The target is the tape measure protein from Bertelyvirus; the sequence shown may be one domain of it.

Target sequence: MLSRQTRTQHIVLVTVDPAKFTPEFMEEFRAHFFDYETIEEHIEHLGSLYGRGVIEGFPHEFIEGYGVAKEMGISFKTLVEQTELLYDYEEVEIRP

Starting binder, a 64-residue minibinder: MIEGLRRARAQGYDFSDVREDDLRVFPDPEGAYLKIGDVTLFAKNYDPRSEADRRAILAELRAR

The predicted pose of the binder on its target:
Amino acid sequence: MLSRQTRTQHIVLVTVDPAKFTPEFMEEFRAHFFDYETIEEHIEHLGSLYGRGVIEGFPHEFIEGYGVAKEMGISFKTLVEQTELLYDYEEVEIRP
Amino acid sequence: MIEGLRRARAQGYDFSDVREDDLRVFPDPEGAYLKIGDVTLFAKNYDPRSEADRRAILAELRAR
């Protein structure tokens, strides 16, 4: 059997309208979903969902906790999607 | 999920004709993301290995 490791990188530009992340929105989201204090935490979360393929990034897409992406100013752009073979990992295992 | 489903319906998304094959599940350490067309919901207590949970979700989606 032959095994190899691969690494996939996703670099995603996540855009939001900060005016839509009102104190009321931030408090309600913390009460029902995750304890996010900053808009950057929301950006990180959204980027993860997009990179994992959970959300597709269409403007009309409904995302739990946010509603319709377009109405929150939420959009995504893939900057890098790249997979590489970790060949050096196999050579390192041979070294004592 | 229940509140997100109500909000999605208020925005015009319809789930009355959803089939079992239309539901995609993405496991998460805190539950699962449930994707139906252009709607993504988070189910905090959903067990992706539970057929009972899957049936309950489909029933909830089909409810009016």
């Amino acid at each position: 059997m032959l095994s190899r490791q691969t690494r996939t990188q996703h670099i995603v530009l996540v855009t939001v309208d900060p005016a839509k992340f009102t104190p009321e929105f931030m408090e309600e989201f913390r009460a029902h979903f995750f304890d996010y204090e900053t808009i950057e935490e929301h950006i990180e979360h959204l980027g993860s969902l997009y990179g994992r393929g959970v959300i597709e990034g269409f403007p009309h897409e409904f995302i739990e906790g946010y509603g319709v992406a377009k109405e929150m100013g939420i959009s995504f752009k893939t900057l890098v999607e790249q997979t590489e073979l970790l060949y050096d990992y196999e050579e390192v295992e041979i070294r004592p | 999920m229940i509140e997100g489903l109500r909000r999605a319906r208020a925005q015009g998304y319809d789930f009355s004709d959803v089939r079992e094959d239309d539901l995609r599940v993405f496991p998460d350490p805190e539950g699962a993301y449930l994707k139906i067309g252009d709607v993504t919901l988070f189910a905090k207590n959903y067990d992706p290995r539970s057929e009972a949970d899957r049936r309950a979700i489909l029933a909830e989606l089909r409810a009016r």

Every structure and every verdict below is computed: a structure prediction model's own score for the interface, not a laboratory measurement, decides whether an edit counts as a gain or a loss.

Q: Briefly: F42L and binding, compared with the starting design, which serves as the first reference?

A: No real effect is predicted, so the reference keeps Phe42. This residue sits on the binder's third strand, where its ring packs against the target's Phe34 and its backbone hydrogen-bonds to the target's Glu64. Leu42 keeps both contacts and also rests against Glu64. Leucine is likely greasy and large enough to stand in for the ring here. Elsewhere, the binder's Glu3 comes near the target's Glu28, a pairing of like charges.

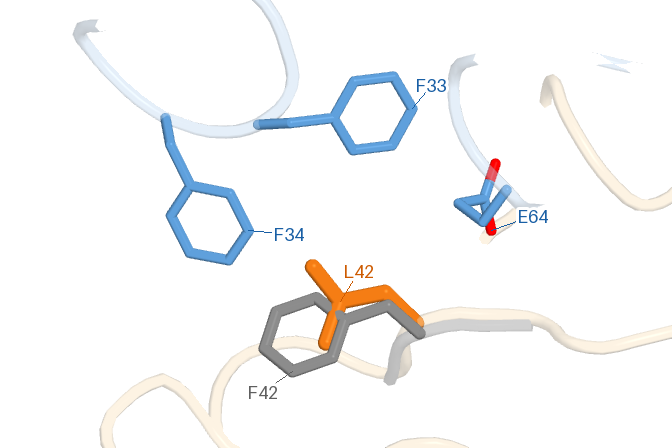
Close-up of F42L, with the old side chain in gray, the new one in orange and the target's Phe33, Phe34 and Glu64 in blue. Dashes in these pictures mark polar contacts in a single prediction; a bond that most other predictions lack is treated as absent in the text.

Q: Choose one label for G4S, A8L and F26L made together: beneficial, detrimental, or neutral.

A: Detrimental, by prediction, and the reference stands. In the reference, Gly4 on the first helix hydrogen-bonds through its backbone to the target's Glu64, Ala8 on the same helix packs on Phe62, and Phe26 on the first strand covers Gly53 and Val54. The model can't place this mutant reliably, so its new contacts are unknown. Leucine at 8 may be too bulky for a spot that holds alanine, but three edits arrive at once and none can be singled out.

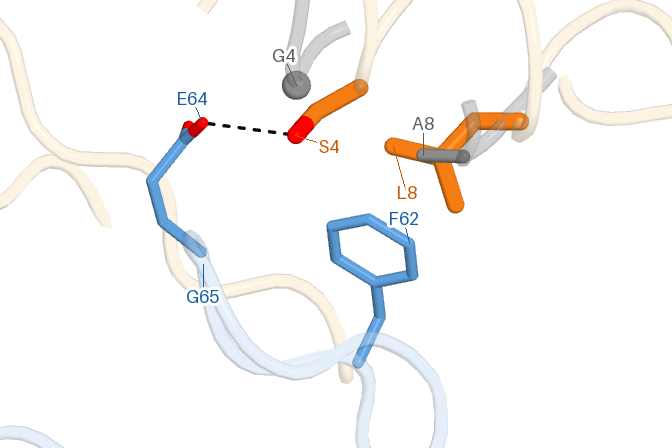
Close-up of G4S and A8L beside the target's Phe62, Glu64 and Gly65.

Q: A8V is made alone; how does it look for binding?

A: Poor; predicted binding deteriorates by a wide margin, and Ala8 stays. The only contact at stake is the small methyl group of Ala8 against the target's Phe62. Valine is just as nonpolar, so lost greasiness can't be the problem. The extra bulk is the likelier one, though without a dependable pose for the mutant that remains an inference.

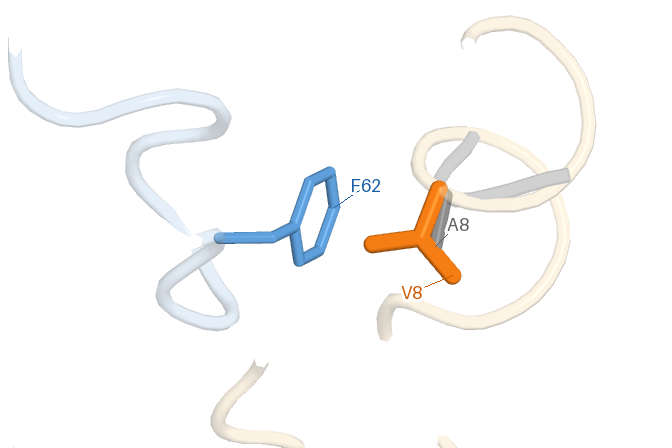
Close-up of A8V, laid onto the earlier design's pose, with the target's Phe62.

Q: Do R7K, Y33K and L41A together bring about stronger binding than that of the reference?

A: No, predicted binding weakens greatly, and the reference is unchanged. Arg7, on the first helix, forms a salt bridge with the target's Glu28 and lies on Phe62. Tyr33, on the second strand, hydrogen-bonds to His45 and packs on Leu49 and Val54. Leu41, on the third strand, covers Phe62 and Glu64. R7K keeps the positive charge, whereas Y33K gives up an aromatic ring and L41A gives up nonpolar surface. Those last two losses are plausible causes, but the mutant has no trustworthy pose and the edits aren't separated.

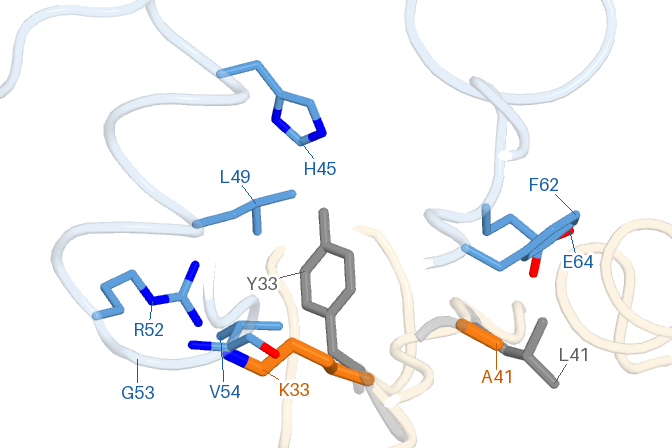
Close-up of Y33K and L41A, laid onto the earlier design's pose, with the target's His45, Leu49, Arg52, Gly53, Val54, Phe62 and Glu64.

Q: Determine whether the mutant with A8P, D28T and L41S retains, exceeds, or falls short of the binding of the reference.

A: It falls far short in the prediction, so nothing is carried forward. Ala8 and Leu41 both lean on the target's Phe62, and Leu41 also meets Glu64. Asp28, in a loop, makes only a light contact with the target's Arg52. Proline is a poor fit inside a helix, so A8P may disturb the first helix itself. The blame still can't be assigned, since L41S also swaps a greasy side chain for a small polar one.

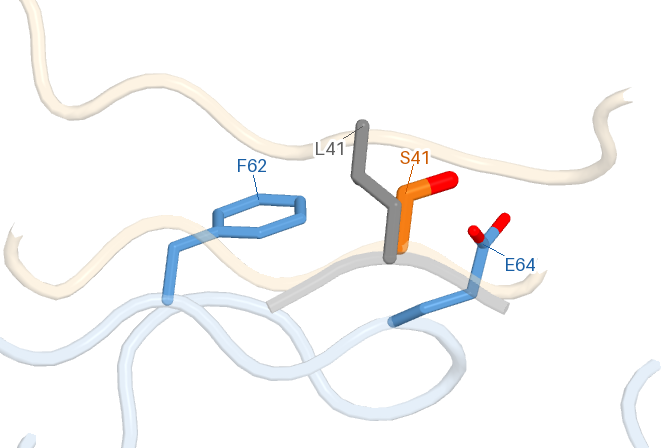
Close-up of L41S, laid onto the earlier design's pose, with the target's Phe62 and Glu64.

Q: Briefly: F42S and binding?

A: It impairs predicted binding, and Phe42 stays. This is a single edit at the position where leucine does about as well as phenylalanine. Serine is small and polar, so it offers little to the target's Phe34. Taken with the leucine result, this suggests that the side chain here needs nonpolar bulk, although the model finds no reliable pose in which to check the mutant's contacts.

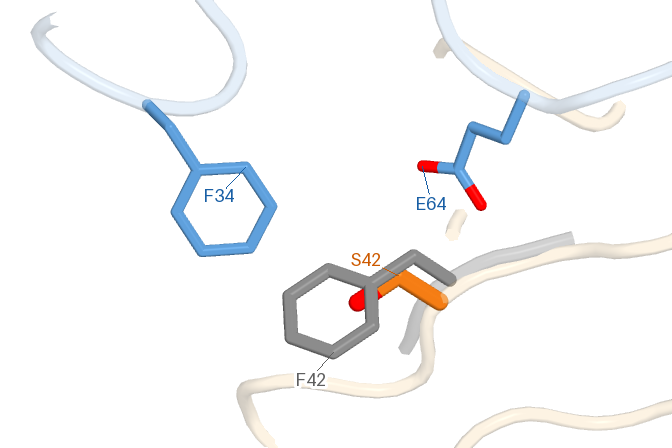
Close-up of F42S with the target's Phe34 and Glu64.

Q: Choose one label for G4S, Y33R and F42R combined: beneficial, detrimental, or neutral.

A: Detrimental, with a large predicted loss; the reference remains. Two aromatic residues become arginines: Tyr33, which sits over the target's Leu49 and Val54 and bonds to His45, and Phe42, which sits against Phe34. Placing charge where rings meet nonpolar neighbors is a likely cost. G4S changes the glycine whose backbone bonds to Glu64, and its share of the loss is unknown. No dependable pose emerges for the mutant.

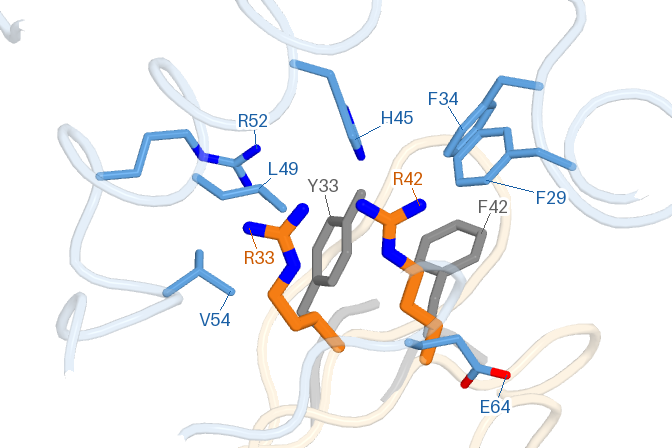
Close-up of Y33R and F42R, laid onto the earlier design's pose, with the target's Phe29, Phe34, His45, Leu49, Arg52, Val54 and Glu64.

Q: D28I, Y33R and F42Y are made together; how do they look for binding?

A: Poor; predicted binding drops sharply, and the reference holds. F42Y keeps an aromatic ring near the target's Phe34 but adds a polar hydroxyl. Y33R again removes the ring over Leu49 and Val54, and D28I removes a negative charge near Arg52. Arginine at 33 now appears in two failing groups, which is suggestive but not proof, because other edits accompany it both times. The mutant's own contacts can't be read with confidence.

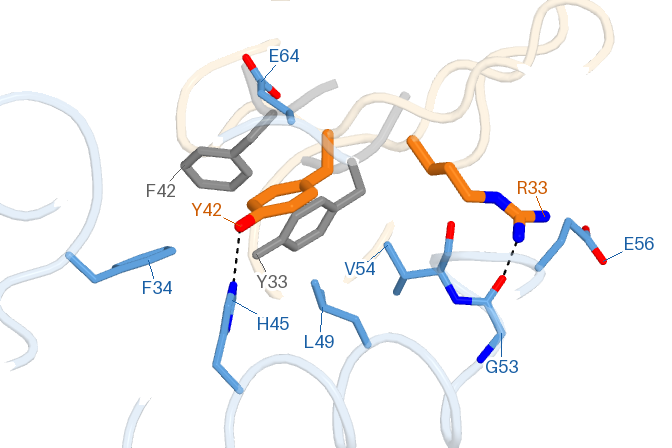
Close-up of F42Y and Y33R with the target's Phe34, His45, Leu49, Gly53, Val54, Glu56 and Glu64.

Q: Does R7Q bring about stronger binding than that of the reference?

A: Yes, much stronger binding is predicted, and the mutant with Gln7 becomes the new reference. The contacts don't obviously explain it. Arg7's salt bridge with the target's Glu28 disappears, and Gln7 makes only light contact with Phe33, Phe62 and Gly65. Hydrogen bonds made by Gly4, Tyr13 and Tyr33 are lost as well. In return, the binder's Glu3 packs on the target's His32 and Phe33, and Gln11 packs on Phe62. Perhaps an uncharged side chain at 7 lets the helix settle better against this aromatic patch.

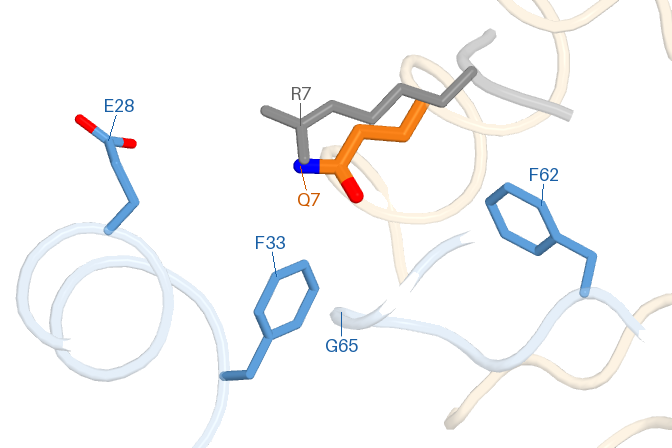
Close-up of R7Q with the target's Glu28, Phe33, Phe62 and Gly65.

Q: Determine whether the D28Q mutant retains, exceeds, or falls short of the binding of the reference.

A: It falls far short, according to the model, so Asp28 stays. In the current reference this loop residue forms a salt bridge with the target's Arg52. Glutamine is similar in polarity but has no charge, so it can't replace that attraction. As the edit stands alone, the loss belongs to position 28, and the missing negative charge is the likeliest reason. The mutant's pose is too uncertain to show more.

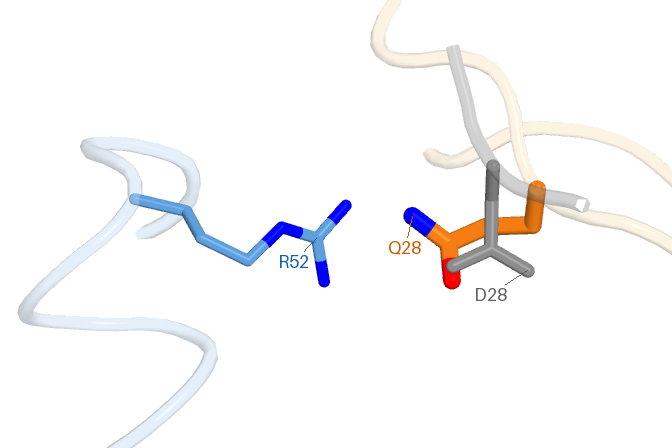
Close-up of D28Q with the target's Arg52.

Q: Briefly: M1D, A8M and F42Y together, and binding?

A: The trio impairs predicted binding severely, and the reference is kept. Met1, at the start of the chain, only grazes the target's Glu64; aspartate there would bring a negative charge toward another negative charge. Ala8 again gives way to something larger beside Phe62, and Phe42 again becomes tyrosine. Each edit is a plausible liability, but the group doesn't show which one matters, and its pose isn't reliable.

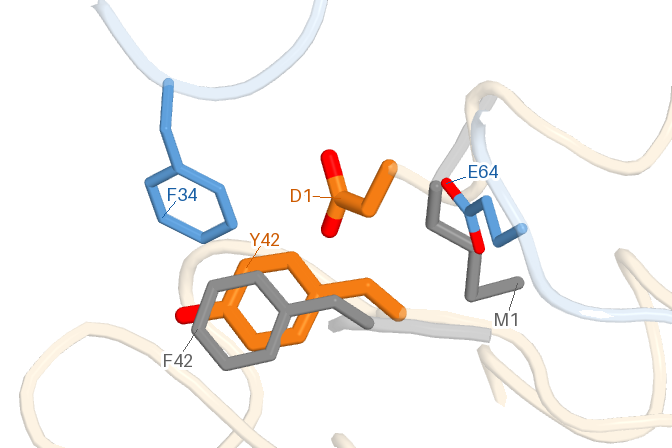
Close-up of F42Y and M1D with the target's Phe34 and Glu64.

Q: Choose one label for Q7P, R24H and F26H: beneficial, detrimental, or neutral.

A: Detrimental, with a large predicted drop; Gln7, Arg24 and Phe26 all remain. Gln7 touches its neighbors only lightly, so the worry with Q7P is proline's poor fit within a helix. Arg24, on the first strand, lies near the target's Glu56, and Phe26 packs on Gly53 and Val54. Histidine is smaller and more polar than phenylalanine, which suits that nonpolar contact less well. The model settles on no firm pose, and the three effects stay tangled.

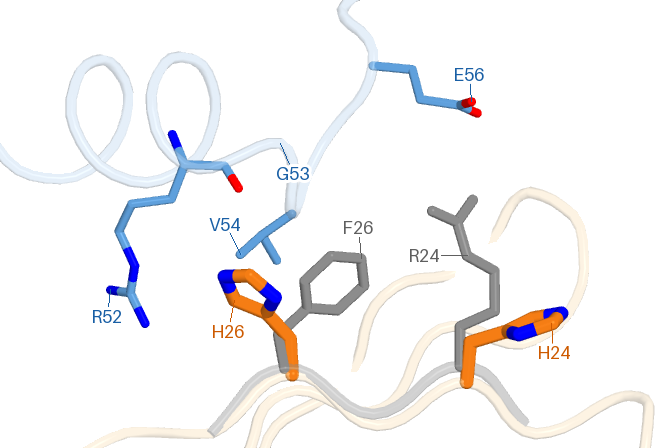
Close-up of F26H and R24H, laid onto the earlier design's pose, with the target's Arg52, Gly53, Val54 and Glu56.

Q: Q11V, K35R and T40V are made together; how do they look for binding?

A: Promising: predicted binding improves, and all three edits enter the new reference. Val11 still packs on the target's Phe62, as Gln11 did. Arg35, on the second strand, keeps its side-chain hydrogen bond to the backbone of Val54 and its salt bridge with Glu61, and adds one with Glu56. Val40 moves its packing from Ile55 to Val54 while its backbone bonds to Phe62 and Glu64 persist. A better match of charge and greasiness is a fair inference, but the gain belongs to the group.

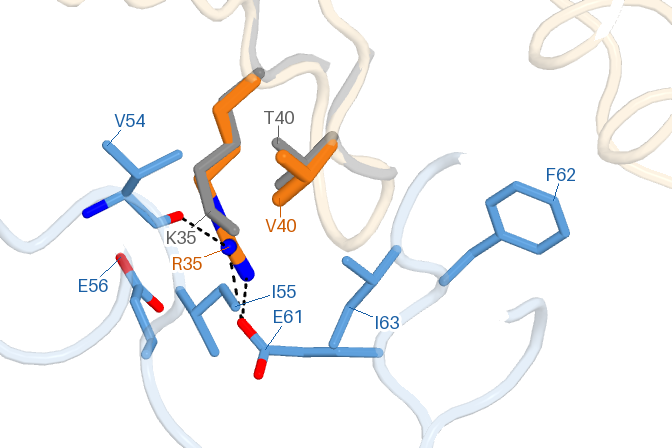
Close-up of K35R and T40V with the target's Val54, Ile55, Glu56, Glu61, Phe62 and Ile63.

Q: Do G4E, F26P and R35V bring about stronger binding than that of the reference?

A: No, predicted binding weakens greatly, and none of the three is kept. G4E sets a negative charge near the target's Glu64, F26P removes the ring over Gly53 and Val54, and R35V removes the positive charge that faces Glu56 and Glu61. The charge changes both run against an acidic stretch of the target, a likely handicap. Without a credible pose or separate tests, their shares remain unknown.

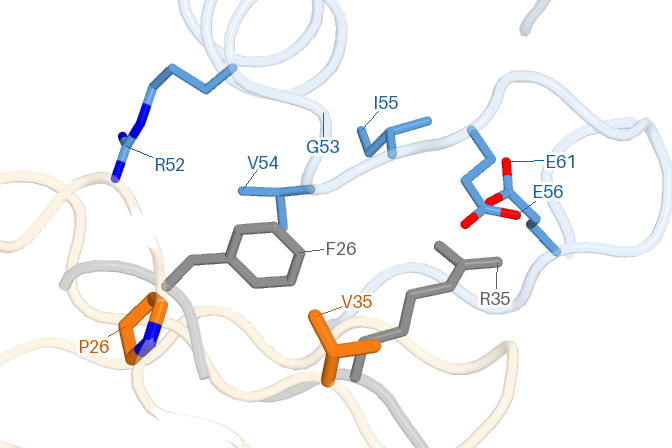
Close-up of R35V and F26P, laid onto the earlier design's pose, with the target's Arg52, Gly53, Val54, Ile55, Glu56 and Glu61.

Q: Determine whether the R35P mutant retains, exceeds, or falls short of the binding of the reference.

A: It falls short in the prediction, so Arg35 stays. Here the new contacts can be read: Pro35 merely grazes the target's Val54, and the salt bridges with Glu56 and Glu61 are gone, along with the hydrogen bond to Val54's backbone. Tyr33 gains packing on His45, which evidently doesn't make up for it. Losing the positive charge beside two glutamates is the simplest explanation.

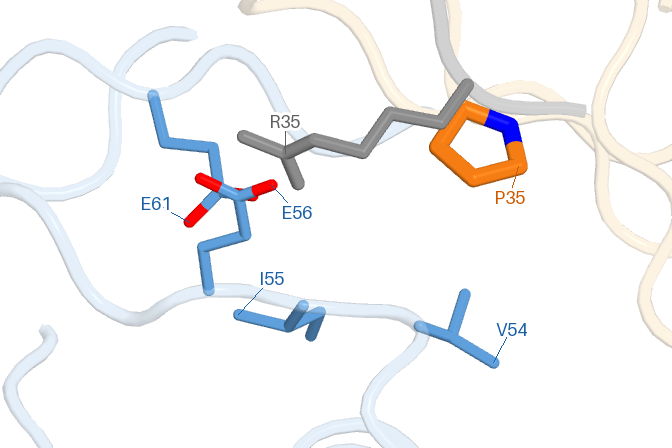
Close-up of R35P with the target's Val54, Ile55, Glu56 and Glu61.

Q: Briefly: I2E, Y13F and L23I together, and binding?

A: The group improves predicted binding and becomes the new reference. Only position 13, in a loop, has a steady contact with the target: Phe13 packs on Phe62 just as Tyr13 did. Positions 2 and 23 have none before or after. The contacts therefore don't account for the gain, and no single edit can claim it. What they do show is that the hydroxyl at 13 isn't needed for this packing.

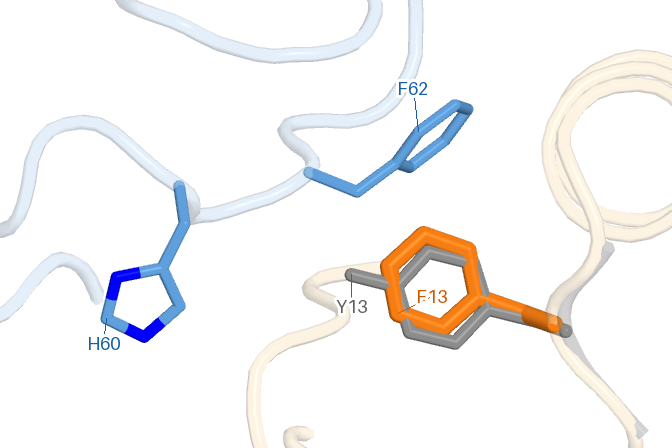
Close-up of Y13F with the target's His60 and Phe62.

Q: Choose one label for G4L: beneficial, detrimental, or neutral.

A: Detrimental, by a wide predicted margin, and Gly4 stays. Glycine has no side chain beyond a hydrogen, and here it lightly touches the target's Phe33, Phe62 and Glu64. Leucine brings nonpolar atoms, yet the result is much worse, so crowding is the likely trouble. The mutant's pose is too unsure to confirm it, but the edit is alone, so the loss does trace to this position.

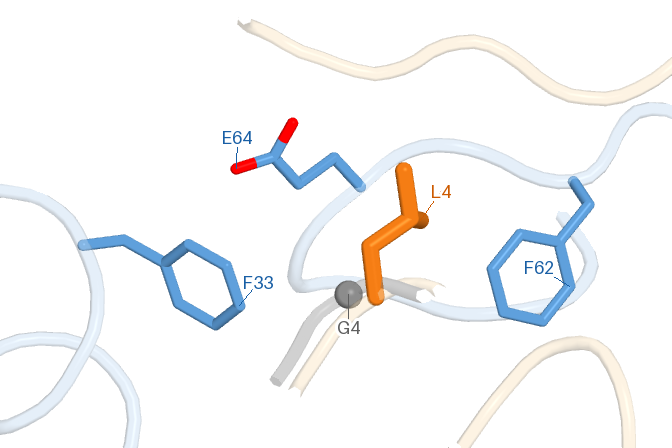
Close-up of G4L with the target's Phe33, Phe62 and Glu64.

Q: F13V, R35K and V39I are made together; how do they look for binding?

A: Poor; predicted binding deteriorates, and the reference is retained. Val13 loses the steady contact that Phe13 has with the target's Phe62, probably because it is smaller and lacks a ring. Lys35 keeps both salt bridges but no longer packs on Glu61, and Ile39 still packs on Phe62. Gln7 even gains contacts with Phe33 and the backbone of Gly65, while Asp38 sits uneasily near Glu56. Position 13 shows the clearest loss, though the edits aren't tested apart.

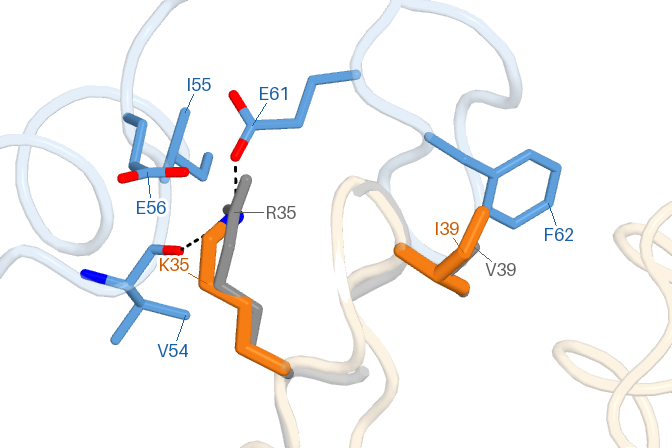
Close-up of R35K and V39I with the target's Val54, Ile55, Glu56, Glu61 and Phe62.

The best design overall is therefore the mutant that added I2E, Y13F and L23I to the earlier R7Q, Q11V, K35R and T40V. It is predicted to bind far better than the starting design.

Final binder: MEEGLRQARAVGFDFSDVREDDIRVFPDPEGAYLRIGDVVLFAKNYDPRSEADRRAILAELRAR

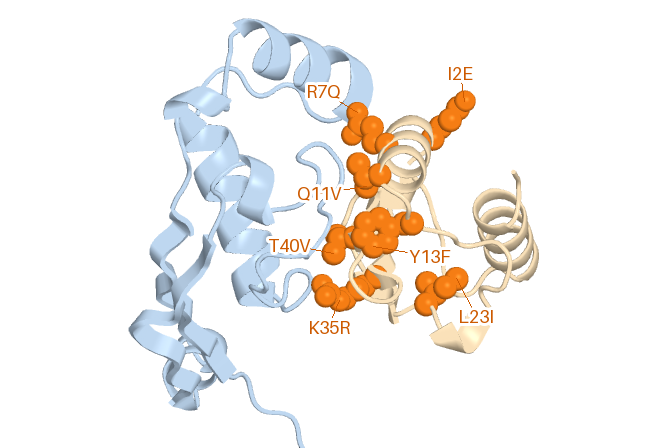
The whole final complex, with the target in pale blue, the binder in pale orange and the side chains that differ from the start as orange spheres.

What does this target want from a binder? The predictions favor a snug, mostly nonpolar surface around the target's Phe62, served by Ala8, Val11, Phe13 and Val39. Keep position 8 small: valine alone fails badly, and every group with a larger residue there fails too. Keep glycine at 4, where leucine alone is strongly unfavorable. At 7, uncharged glutamine is favored over arginine.

Position 42 wants a nonpolar side chain against Phe34; phenylalanine and leucine score alike, while serine loses. Phe26 and Tyr33 cover Gly53, Val54 and Leu49, and every group that replaces either one loses, though neither is tested alone. An aromatic residue at 13 also looks sensible, on similarly grouped evidence.

Charge should oppose charge. Asp28 answers the target's Arg52, and removing its charge alone is very costly. A positive residue at 35 answers Glu56 and Glu61; proline there loses, while the choice between arginine and lysine stays open. Avoid adding negative charge near Glu64, prolines within the first helix, and bulk where the helix lies close to the target, keeping in mind that the first two cautions rest on grouped edits.